The target is a phosphopantetheine-binding protein from Pseudomonadota.

Target sequence: MNTELAQILGDILSVDRPLDGSESLSILGLDSLSVIRLVVKIEEDLHIRFPEEALQASTFLTVDSLSAVVSDLVKDAGI

Starting antibody Fv, with VH and VL each numbered sequentially: VH: QVQLVQSGAEVKKPGASVKVSCKASGYNFTDYDMNWVRQAPGQGLEWMGLIFPRLGIINYAQKLQGRVTMTTDTSTSTAYMELRSLRSDDTAVYYCARTDESESLKYWGQGTLVTVSS VL: DIQMTQSPSSLSASVGDRVTITCKASQNIRNYLGWYQQKPGKAPKRLIYSASSLESGVPSRFSGSGSGTEFTLTISNLQPEDFATYYCQQGLRSPLTFGQGTKLEIK

Nothing here is measured: all structures and effects on binding are computed predictions.

## Design 1

Problem: What happens with R to E at position 54 and E to L at position 101, both in VH?

Solution: Predicted affinity falls sharply, and no reliable pose emerges. Originally, VH R54 forms a salt bridge with target E43, and VH E101 with target K41. Removing both charge pairs, and putting an acid near target E43, plausibly explains the fall.

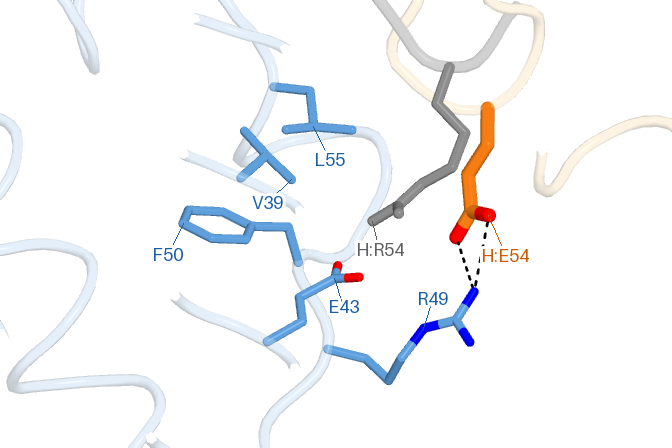
VH R to E at position 54 near target E43 and R49, with old side chains gray, new ones orange and target residues blue. The close-ups each come from a single predicted structure, whose polar contacts are dashed; a bond that most other predictions lack is treated as absent in the text.

## Design 2

Problem: What about D to A at position 33 and R to K at position 54 in VH, with L to D at position 92 in VL?

Solution: It ranks higher and becomes the best design so far. VH A33 only grazes target I36, removing a charge from that hydrophobic contact. VH K54 keeps the salt bridge to target E43 but loses a hydrogen bond to the target backbone. VL D92 makes little contact. No single change can be credited.

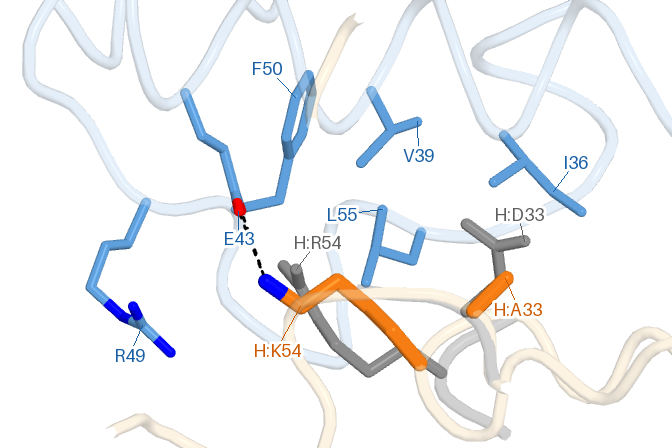
VH R to K at position 54 and D to A at position 33, near target I36 and E43.

## Design 3

Problem: Does VH L to V at position 50 help, alongside VL R to K at position 30 and Y to Q at position 32?

Solution: The design scores far below the best so far. VH V50 adds contact with target L33, but VL K30 loses arginine's hydrogen bonds to the backbone of target D11 and I12. VL Q32 hydrogen-bonds to target R37, perhaps a poor substitute for tyrosine's packing there.

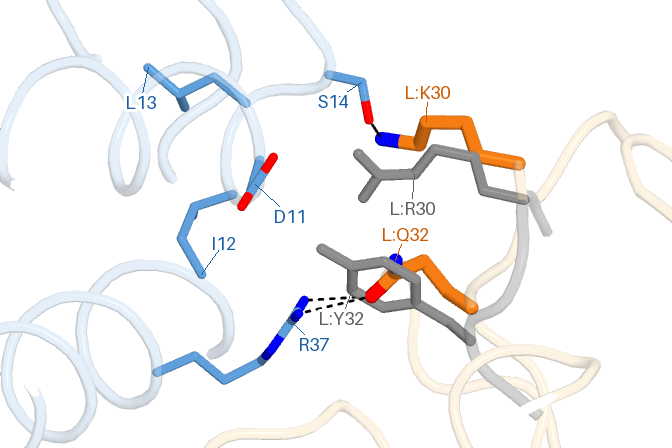
VL R to K at position 30 and Y to Q at position 32, near target D11, I12 and R37.

## Design 4

Problem: How does VH D to L at position 31 fare with VL Y to H at position 32 and G to A at position 91?

Solution: It is predicted to bind far more weakly, and its pose is uncertain. Leucine cannot reproduce the salt bridge from VH D31 to target R49, and both replaced VL residues contact target R37.

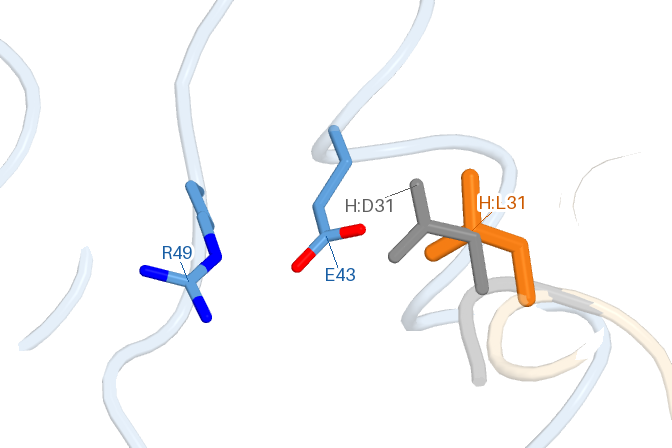
VH D to L at position 31, near target E43 and R49.

## Design 5

Problem: What follows from VH K to R at position 54 with VL G to A at position 91?

Solution: The design ranks much lower. VH R54 regains its hydrogen bond to the backbone of target F50, and VL A91 keeps its backbone bond to target R37. However, VL Y32 stops packing against that arginine, so the added methyl may disturb its surroundings.

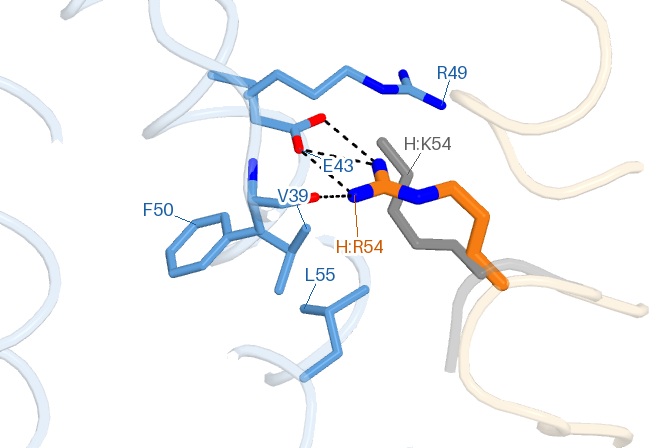
VH K to R at position 54, near target E43 and F50.

## Design 6

Problem: What do Y to V at position 32 and D to K at position 92 do in VL?

Solution: Predicted affinity falls. VL K92 gains hydrogen bonds to target S14 and R37, but the small valine hardly reaches the latter. VL R30 also loses its bonds to the target backbone, and these losses may outweigh the gains.

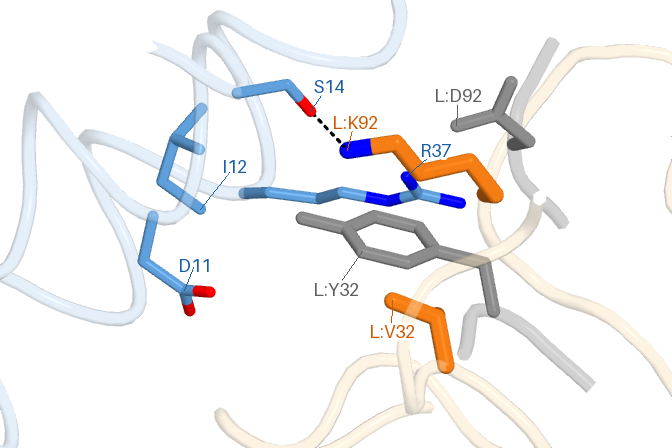
VL D to K at position 92 and Y to V at position 32, near target S14 and R37.

## Design 7

Problem: What if VH takes K to L at position 54 and I to Y at position 57, and VL takes D to L at position 92?

Solution: It scores far below the best design so far, without a dependable pose. Leucine cannot replace the salt bridge from VH K54 to target E43, one possible cause.

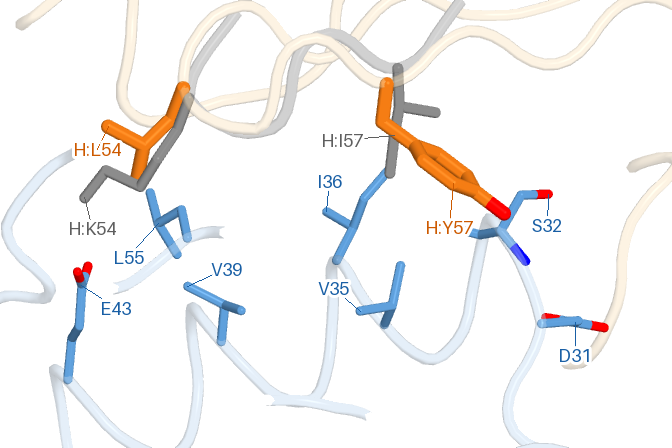
VH K to L at position 54 and I to Y at position 57, near target S32, I36 and E43.

## Design 8

Problem: How do VH E to L at position 103 and VL R to S at position 93 perform?

Solution: Predicted affinity rises, and both changes carry forward. Where glutamate only brushes target R37, VH L103 packs against target L33 and R37. Leucine likely suits this spot because arginine's stem is also nonpolar. VL position 93 stays peripheral, though its change may contribute.

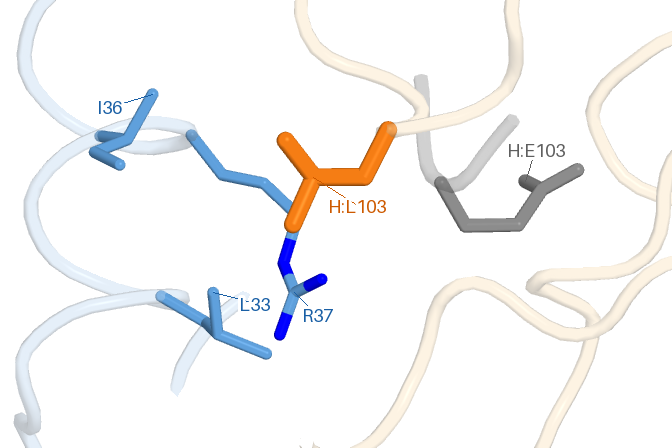
VH E to L at position 103, near target L33 and R37.

## Design 9

Problem: What results from VH Y to L at position 32, with VL Y to V at position 32 and D to S at position 92?

Solution: The model predicts much weaker binding. VH L32 still touches target V40 but lacks the hydroxyl that bonds to target E44. VL V32 again gives up packing against target R37, while VL S92 makes little contact.

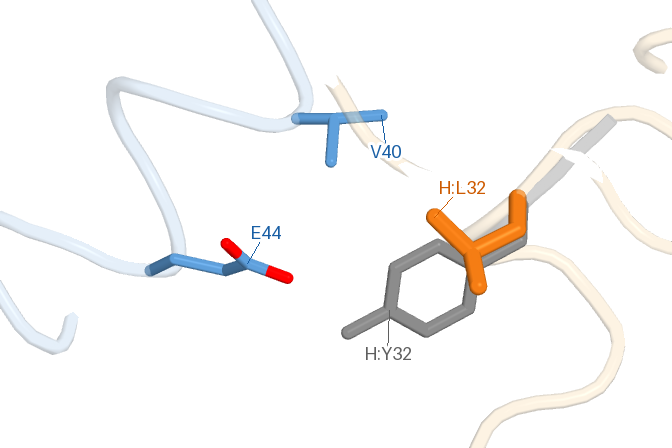
VH Y to L at position 32, near target V40 and E44.

## Design 10

Problem: In VH, what is the effect of Y to R at position 32 and F to L at position 52?

Solution: This pair ranks far lower. VH R32 forms no salt bridge with target E44 and loses tyrosine's hydrogen bond. VH F52 spans target I36, V39 and V40, whereas the smaller leucine covers only the first.

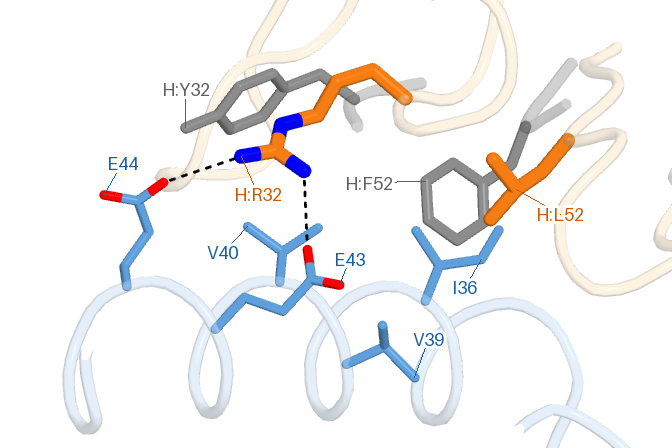
VH F to L at position 52 and Y to R at position 32, near target I36, V40 and E44.

## Design 11

Problem: What about VH K to L at position 54, with VL G to A at position 91 and D to L at position 92?

Solution: Predicted affinity drops steeply. VH L54 keeps contact with target L55 but loses the salt bridge to target E43. The changed VL residues keep their contacts, although every design with VL A91 has fared badly.

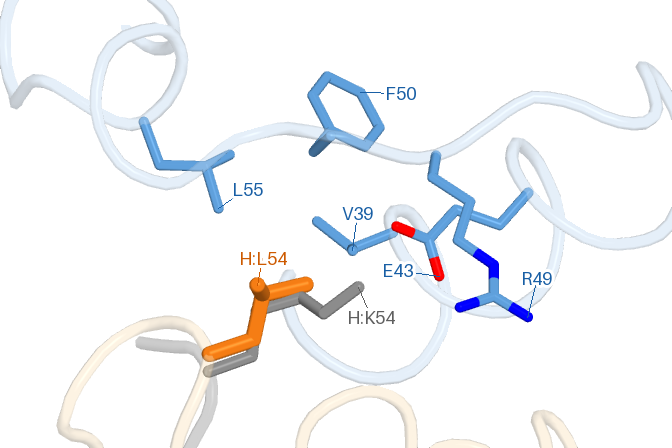
VH K to L at position 54, near target E43 and L55.

## Design 12

Problem: Do F to L at position 29, M to I at position 34 and T to S at position 99, all in VH, matter?

Solution: The design scores above the best so far and replaces it. None of these residues steadily touches the target, before or after, so direct contacts do not explain the gain. They may adjust how the first and third VH loops sit.

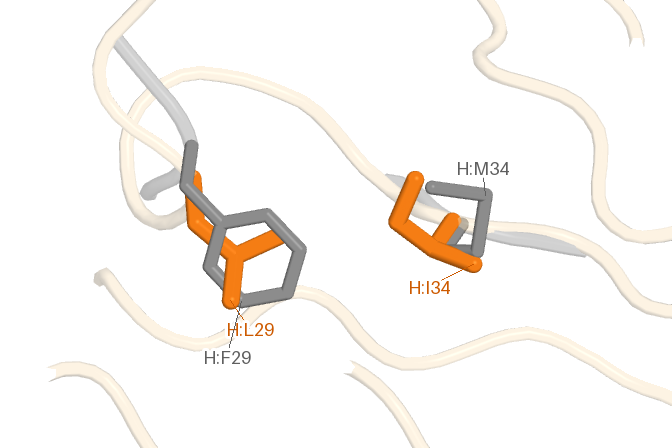
VH F to L at position 29 and M to I at position 34, with no target residue close enough to show.

## Design 13

Problem: How does VH D to S at position 100 combine with VL G to R at position 91?

Solution: It is predicted to bind more weakly. VL R91 keeps the backbone bond to target R37 but brings a positive charge beside it, probably causing repulsion. VH position 100 stays marginal, while neighboring VH E101 loses its salt bridge to target K41.

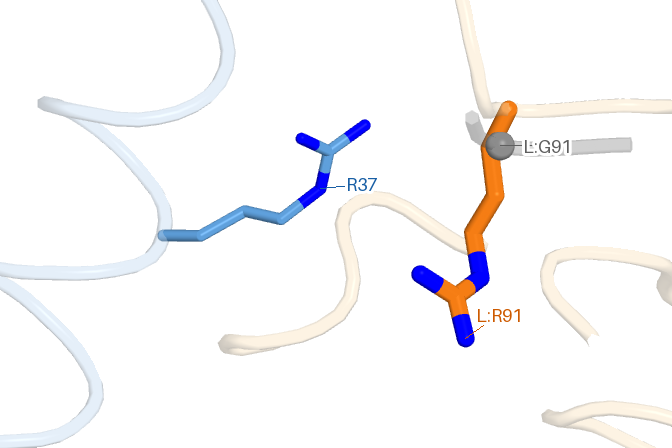
VL G to R at position 91, near target R37.

## Design 14

Problem: What comes of VH F to M at position 52, with VL R to I at position 30 and L to F at position 96?

Solution: The design ranks lower. VH M52 loses the ring's contacts with target V39 and V40, and VL I30 cannot make arginine's hydrogen bonds to target I12 and S14. New packing between VL F96 and target L33 apparently does not compensate.

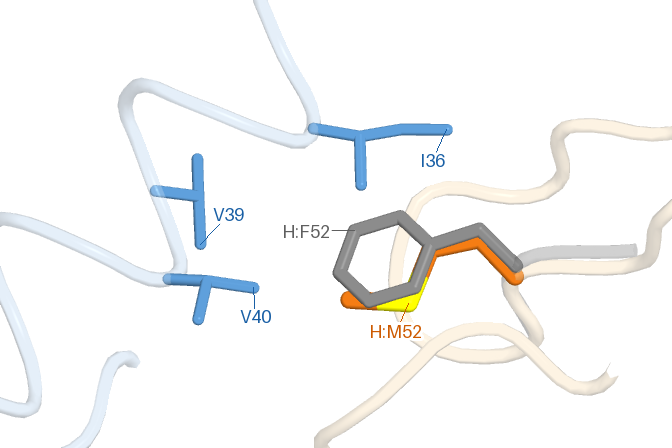
VH F to M at position 52, near target I36, V39 and V40.

## Design 15

Problem: On the present background, what do VH K to L at position 54 and I to Y at position 57 do with VL D to L at position 92?

Solution: As in design 7, predicted affinity falls sharply. VH Y57 preserves packing against target S32 and I36, and VL L92 keeps its backbone bond to target R37. The clearest loss is the salt bridge from VH position 54 to target E43.

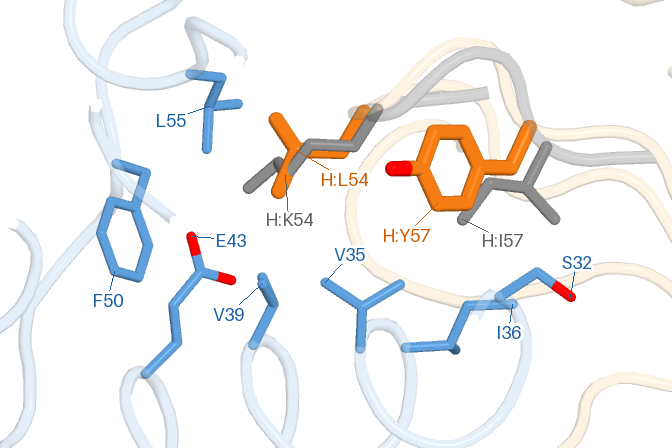
VH K to L at position 54 and I to Y at position 57, near target S32, I36 and E43.

## Design 16

Problem: What happens with VH L to Y at position 103 and VL L to M at position 96?

Solution: It scores far below the best design so far. VH Y103 still packs against target R37 but leaves target L33, and VL M96 loses its faint contact there too. Uncovering this hydrophobic side chain may be costly.

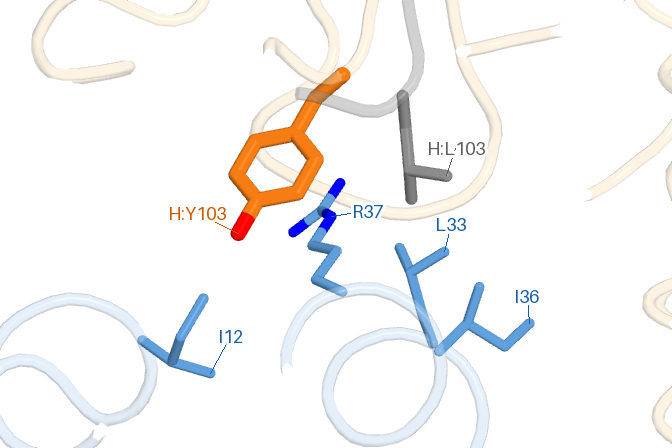
VH L to Y at position 103, near target L33 and R37.

## What the predictions favor

Design 12 is the best overall. It includes the changes from designs 2 and 8, ranks far above the start and has a confidently predicted interface.

Final sequence: VH: QVQLVQSGAEVKKPGASVKVSCKASGYNLTDYAINWVRQAPGQGLEWMGLIFPKLGIINYAQKLQGRVTMTTDTSTSTAYMELRSLRSDDTAVYYCARSDESLSLKYWGQGTLVTVSS VL: DIQMTQSPSSLSASVGDRVTITCKASQNIRNYLGWYQQKPGKAPKRLIYSASSLESGVPSRFSGSGSGTEFTLTISNLQPEDFATYYCQQGDSSPLTFGQGTKLEIK

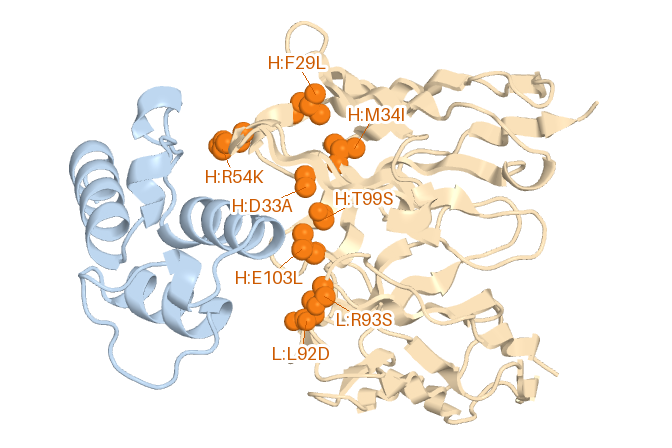
The final complex, with the target pale blue, the binder pale orange and changed side chains as orange spheres.

The predictions favor hydrophobic cover for the target's helical face: aromatic VH F52 across target I36, V39 and V40, and aliphatic VH L103 against target L33 and R37. Complementary charges surround this patch, pairing VH K54 with target E43, VH E101 with target K41, and VH D31 with target R49.

Both tyrosines appear worth keeping: VH Y32 bonds to target E44, and VL Y32 packs against target R37. VL R30 supplies hydrogen bonds to target I12 and S14, and VL position 91 seems best left as glycine.

Although changes are never tested singly, the predictions argue against removing the positive charge at VH position 54, replacing these aromatic rings, or adding positive charge beside target R37.